A phenylalanine sits in a strand at the heart of this site, with tryptophans and tyrosines on the strands around it. It belongs to the surface-adhesin protein E-like domain-containing protein from unclassified Limnohabitans, the target here. The binder is a 67-residue minibinder built from helices. All structures and binding outcomes below are computed predictions; nothing here has been measured in a laboratory.

Target sequence: MREEEAVQVKTFVSVLAFVTASAQAVEWQLISTSSDLEKKTYWYVDPASIAIQSNVVQARLRTVWSTMQFGPDRIGYQSTTYLNYVDCKHRTIAFTGNTYFQDVASTSEPVHREVELPLSELKFIPVRPGSSGEVRVNYLCRSRSESSNSLT

Starting binder sequence: SLEEELSALLDKLEELKAKYKKTKDPKLKEKYRKQIDETKEKIGKVGEKMGYASGWKFVERQTVPDQ

Predicted complex (target, then binder):
Amino acid sequence: MREEEAVQVKTFVSVLAFVTASAQAVEWQLISTSSDLEKKTYWYVDPASIAIQSNVVQARLRTVWSTMQFGPDRIGYQSTTYLNYVDCKHRTIAFTGNTYFQDVASTSEPVHREVELPLSELKFIPVRPGSSGEVRVNYLCRSRSESSNSLT
Amino acid sequence: SLEEELSALLDKLEELKAKYKKTKDPKLKEKYRKQIDETKEKIGKVGEKMGYASGWKFVERQTVPDQ
């Protein structure tokens, strides 16, 4: 009886390709849509901007309207970006540094820009149940919990 | 106080939007639309006194219930 055949796949060097998640460009993430009568408002967050200090969450938000908005002297705008703060304990909001754009993409030359005030100078206002502000409070305060978990 | 005044205006705006949504009469809808616009202007003026630029309508957009 001949010797048994050893079924042996030839040794080869496996190169493990490490699939690294490509760093994605920061993109606005839609977090809520509201209707004001027949007009719509779209609310976005920059997820990479979310920063947490104690009970306060800071994030850069963007608001887009389905219709042109008008400020002083008939200046039209359709989107704005701003720095938004949420006090998760008291469920209050503050915002500063609104920059206003004629385009919905918020990439044109701003038609108006407000100075960003430091957190200590901001006046927080309560959000109302069922408001679009409540949706953003819930979203950002959930992000605070998720960030805390992932950092440790 | 400004916070109490703002709260009262937001309550009024909420009521007016609910009335606007419920009615099918075009004349009542237009009446409520005008009252909504007036109330939003008042909210903007209170926001200005609180240090927010009122002419850009961003205070009410942060706190108004979804329709």

That phenylalanine is the target's F95. Near it lie the target's W43, W65, Y77, Y82 and Y100. Basic K123 and R128 sit in loops on one side, with greasy I125 between them, and acidic D36 lies in a strand elsewhere in the site. The binder's third helix covers the aromatic strands, while its first two helices reach the charged residues. Each variant below changes one binder residue in the best design so far.

**Variant 1: Q62L**

Q: Binder Q62, in helix 3, hydrogen-bonds to the target's Y82 and R136 and packs on Y82 and F95. Its backbone also bonds to G133 and R136. What if it becomes leucine?

A: The variant ranks higher than the starting design, and the edit is carried forward. L62 packs on I93 and I125 instead. A greasy side chain probably suits these greasy neighbors better than an amide does, though the whole binder also shifts, so the gain may not come from this contact alone.

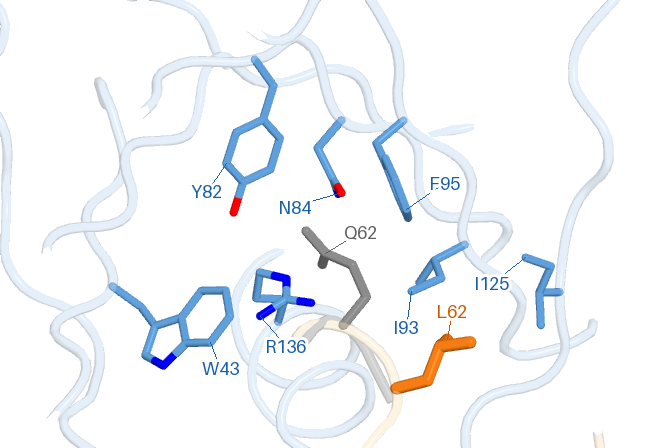
Q62L beside the target's Y82, I93, F95, I125 and R136, with the old side chain gray, the new one orange and the target's residues blue. Throughout, dashed lines are the polar contacts of just the one model drawn; the text follows the consensus of the predictions, so the two can differ.

**Variant 2: R61A**

Q: R61, next along helix 3, packs on the target's W43, Y82 and F95 and hydrogen-bonds to N98. Its backbone bonds to G133 and R136. How much does the side chain matter if alanine replaces it?

A: The edit is predicted to be damaging, and R61 stays. A61 keeps only the backbone bond to G133. The likely reason is that alanine is too short to replace the arginine's contacts.

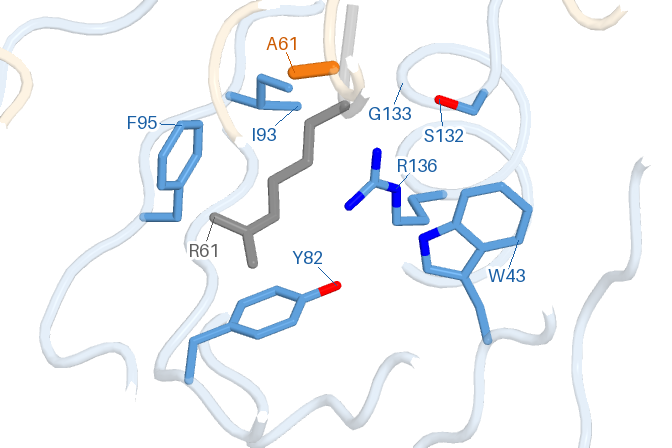
R61A beside the target's W43, Y82, F95 and G133.

**Variant 3: K57H**

Q: K57, near the start of helix 3, packs on the target's W65, Y77 and Y100 and hydrogen-bonds to Y77. Would histidine do as well?

A: This variant is expected to be a stronger binder than the best design so far, and H57 is carried forward. It packs on W43, T63, W65, T80, Y82 and Y100, and it hydrogen-bonds to T63. An aromatic ring plausibly sits more comfortably among aromatic residues than a flexible charged chain does.

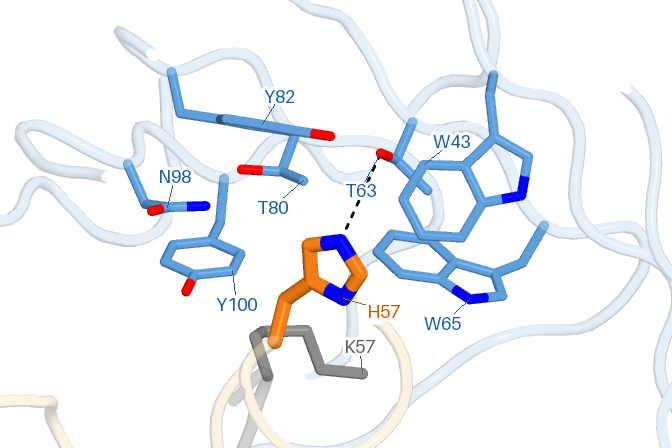
K57H beside the target's W43, T63, W65, T80, Y82 and Y100.

**Variant 4: L10V**

Q: L10, in helix 1, packs on the target's R128. Can the slightly smaller valine take over?

A: It ranks lower, so L10 stays. V10 still packs on R128, but H57 no longer packs on W43 or Y82. Valine's smaller size may matter, yet the local contact hardly changes and does not explain the result.

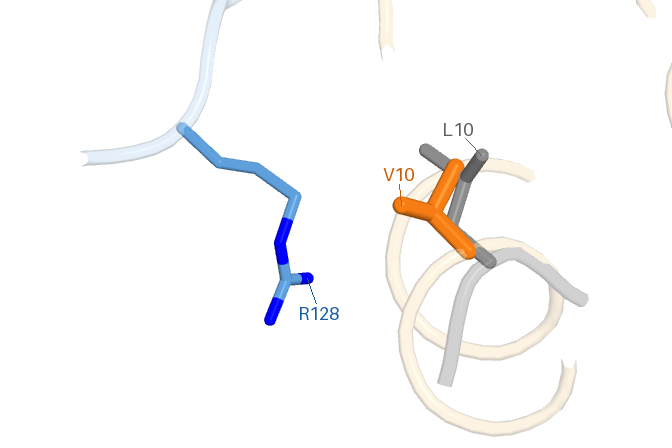
L10V beside the target's R128.

**Variant 5: Y52D**

Q: Y52, in the loop before helix 3, packs on the target's F95 and I125, and its side chain hydrogen-bonds to the backbone of F95 and K123. What does aspartate do there?

A: The edit is predicted to be severely damaging, and Y52 stays. D52 has only slight contact with F95 and I125, and both hydrogen bonds are gone. A small, charged side chain is probably a poor substitute for a large aromatic one against these greasy residues.

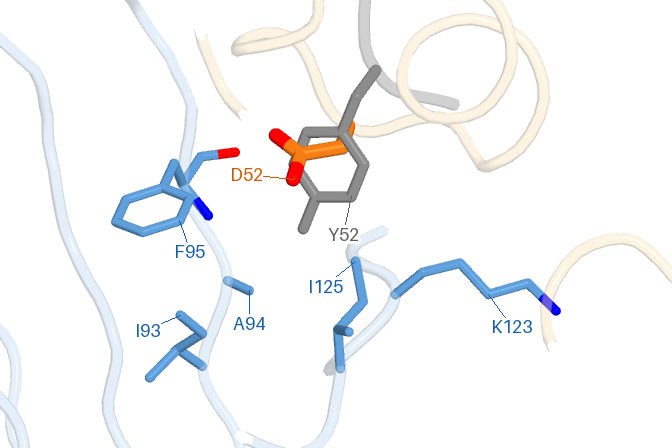
Y52D beside the target's F95, K123 and I125.

**Variant 6: R61V**

Q: Back at R61, which packs on the target's W43, Y82 and F95 and hydrogen-bonds to N98, could a branched, greasy valine fit?

A: It ranks far lower, and R61 is kept. V61 packs on I93, F95 and R136 and holds the backbone bond to G133, but it loses W43, Y82 and its own bond to N98. Greasy contact apparently does not make up for the arginine's reach and polarity.

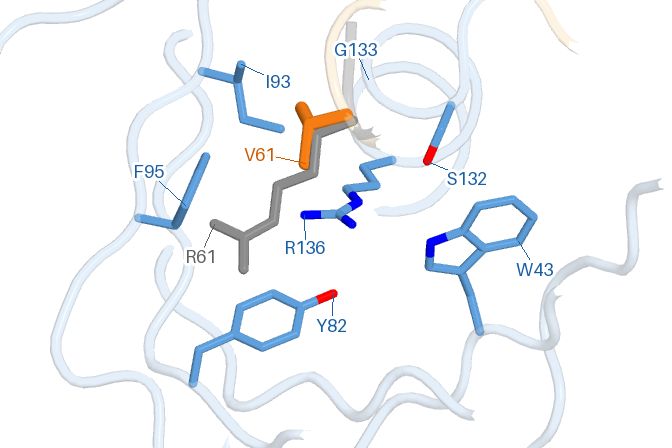
R61V beside the target's W43, Y82, I93, F95 and R136.

**Variant 7: R61L**

Q: Leucine is longer than valine. Can it stand in for R61 against the same W43, Y82, F95 and N98?

A: The variant is expected to be a weaker binder, so R61 remains. L61 does pack on W43, Y82 and F95, and on R136 too, but it cannot hydrogen-bond to N98 through its side chain. That lost polar contact is a likely part of the cost.

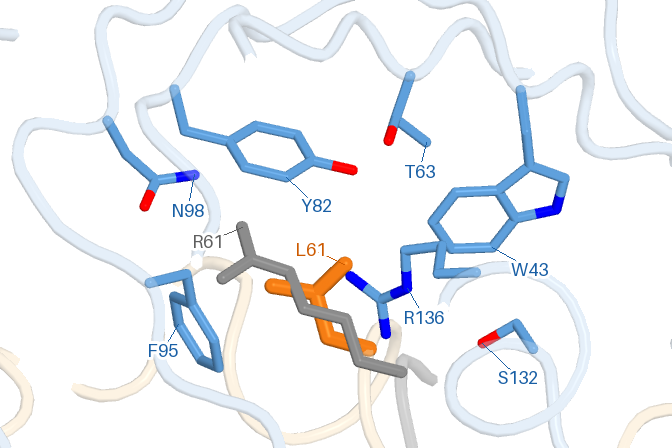
R61L beside the target's W43, Y82, F95, N98 and R136.

**Variant 8: K17W**

Q: K17, in helix 1, forms a salt bridge with the target's D36. What if a bulky tryptophan takes its place?

A: The edit is predicted to be tolerated: the variant ranks about level with the best design so far, which is left unchanged. W17 packs on D36 and hydrogen-bonds to it, which may offset the lost salt bridge.

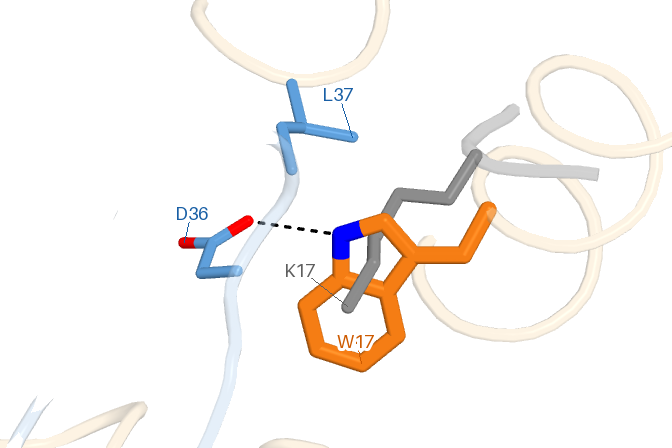
K17W beside the target's D36 and L37.

**Variant 9: R33M**

Q: R33, in helix 2, packs on the target's L37 and forms a salt bridge with E38. What happens with methionine, which carries no charge?

A: The change is predicted to be harmless, with next to no difference in rank, and R33 is retained. M33 still packs on L37. Keeping that greasy contact may be enough to balance the loss of the salt bridge.

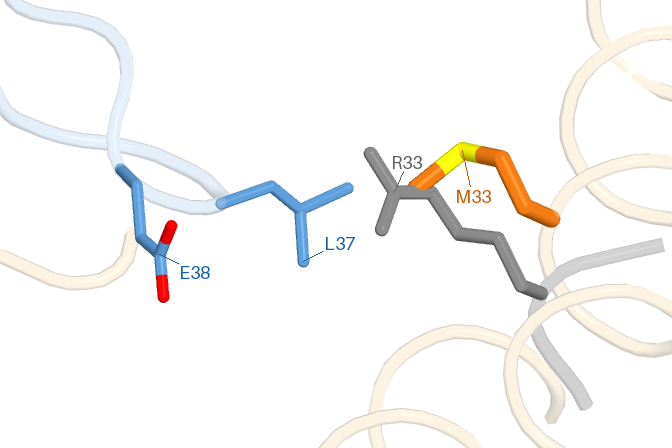
R33M beside the target's L37 and E38.

**Variant 10: Y52R**

Q: Y52 packs on the target's F95 and I125 and hydrogen-bonds to the backbone of F95 and K123. Arginine is long and can form hydrogen bonds too. Is that enough?

A: It is expected to be a much weaker binder, and Y52 stays. R52 packs only on K123, losing F95, I125 and both hydrogen bonds. Placing one positive charge against another is probably unfavorable.

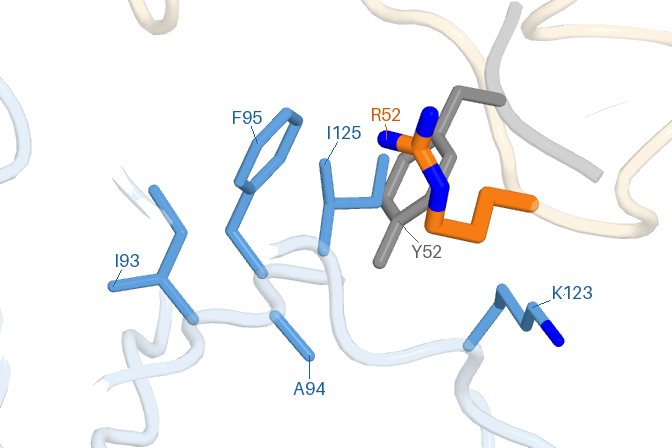
Y52R beside the target's F95, K123 and I125.

**Variant 11: E60P**

Q: E60, in helix 3, forms a salt bridge with the target's K39, hydrogen-bonds to T41 and W65, and packs on T41 and W43. Its backbone bonds to S132. What does proline do here?

A: The edit is predicted to be very harmful, and E60 is kept. P60 packs on W43 and makes none of the other contacts. Proline has no charged or polar side chain with which to replace them, and it usually fits badly inside a helix.

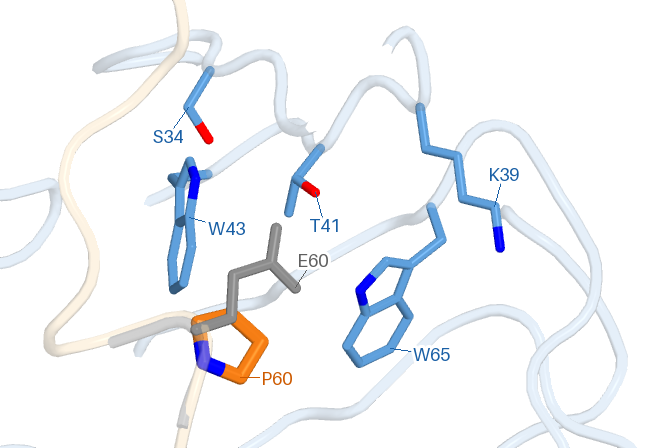
E60P beside the target's K39, T41, W43 and W65.

**Variant 12: D11Q**

Q: D11, in helix 1, forms a salt bridge with the target's R128. Glutamine is polar but neutral. Does it serve?

A: The variant ranks lower, and D11 remains. Q11 scarcely reaches R128, and the salt bridge is gone. Losing the negative charge opposite a positive one is the likely reason.

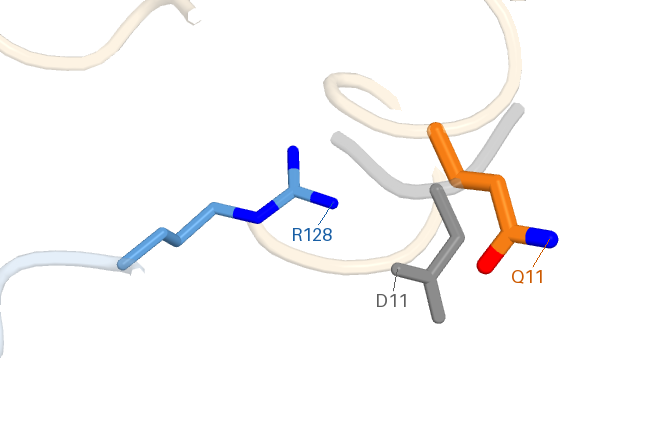
D11Q beside the target's R128.

**Variant 13: K17H**

Q: K17 pairs with the target's D36 through a salt bridge. Would histidine, which is smaller than tryptophan, also work there?

A: This one is predicted to be damaging, so K17 stays. H17 hydrogen-bonds to D36 and packs on L37, while H57 loses W43 and Y82. The local contacts look reasonable and do not clearly explain the drop.

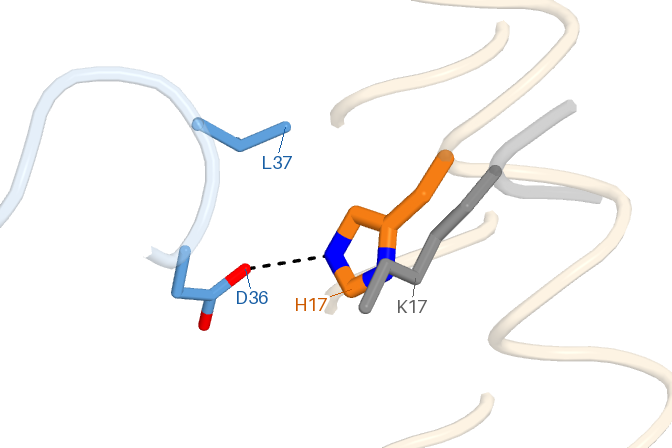
K17H beside the target's D36 and L37.

**Variant 14: E60N**

Q: E60 bonds to the target's K39, T41 and W65 and packs on T41 and W43. Can asparagine, shorter and uncharged, replace it?

A: It is expected to be a weaker binder, and E60 is kept. N60 packs on W43 and W65 but makes no salt bridge or hydrogen bond. The missing charge and length probably both count.

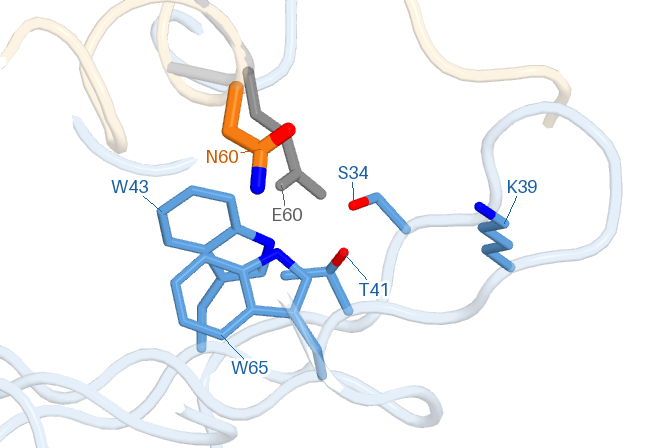
E60N beside the target's K39, T41, W43 and W65.

**Variant 15: L62S**

Q: L62 now packs on the target's I125. What if this position turns small and polar, as serine?

A: The variant ranks far lower, and L62 stays. S62 keeps only a backbone bond to G133, and the binder shifts on the target. Serine likely offers too little greasy surface for I125, though the shift clouds the comparison.

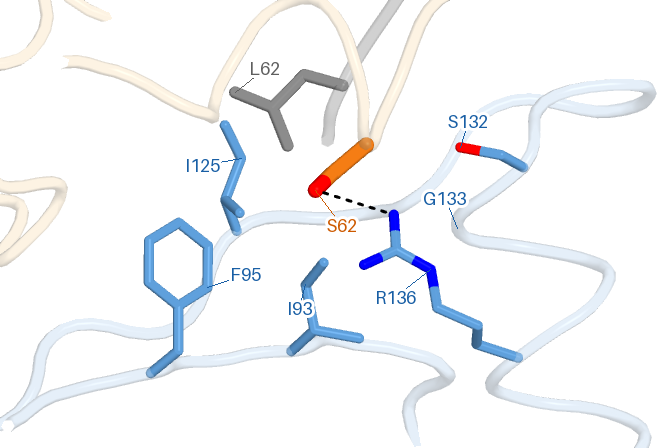
L62S beside the target's I93, F95, I125 and G133.

**Variant 16: W56Q**

Q: W56, at the start of helix 3, packs on the target's G71, P72, Y77, Y100 and H112. What if glutamine replaces this large ring?

A: The edit is predicted to be advantageous, and Q56 is carried forward. It makes only faint contact with Q69, F70 and Y77, while H57 now packs on and hydrogen-bonds to Y77. The contacts do not explain why giving up so much packing helps.

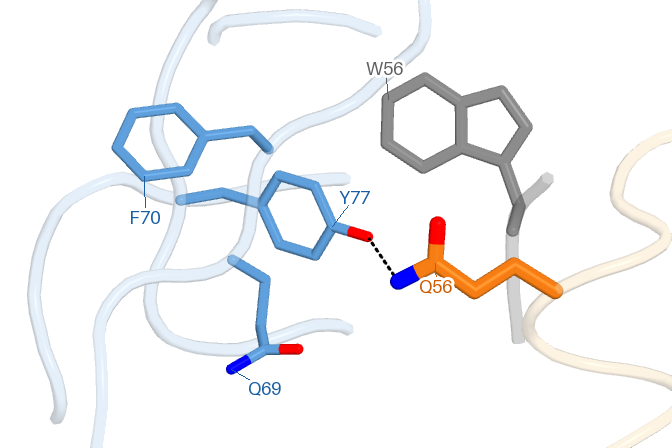
W56Q beside the target's Q69, F70 and Y77.

**What this target wants from a binder**

The best design overall carries Q62L, K57H and W56Q, and is predicted to rank far above the start.

Final binder sequence: SLEEELSALLDKLEELKAKYKKTKDPKLKEKYRKQIDETKEKIGKVGEKMGYASGQHFVERLTVPDQ

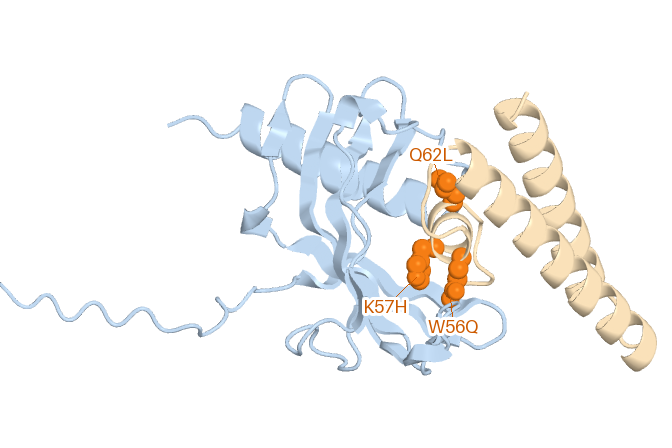
The whole final complex, with the target pale blue, the binder pale orange and the side chains that differ from the start shown as orange spheres.

The predictions favor a third helix that mixes ring, charge and grease. Position 61 wants arginine, which reaches the target's W43, Y82, F95 and N98; alanine, valine and leucine all fall short. Position 60 wants glutamate near T41 and W65, not asparagine or proline. Position 62 favors leucine near I93 and I125 over glutamine or serine, with some doubt because the binder shifts in both comparisons. Histidine outranks lysine at 57, among the aromatic residues.

In the loop, position 52 wants tyrosine against F95 and K123; avoid charged replacements there. In helix 1, keep an acid at 11 for R128 and leucine at 10. Position 17, facing D36, accepts lysine or tryptophan but not histidine, and position 33, on L37, accepts arginine or methionine.

More contact is not always better: at 56, glutamine outranks a tryptophan that touches far more. Whether any of these designs truly binds remains unknown.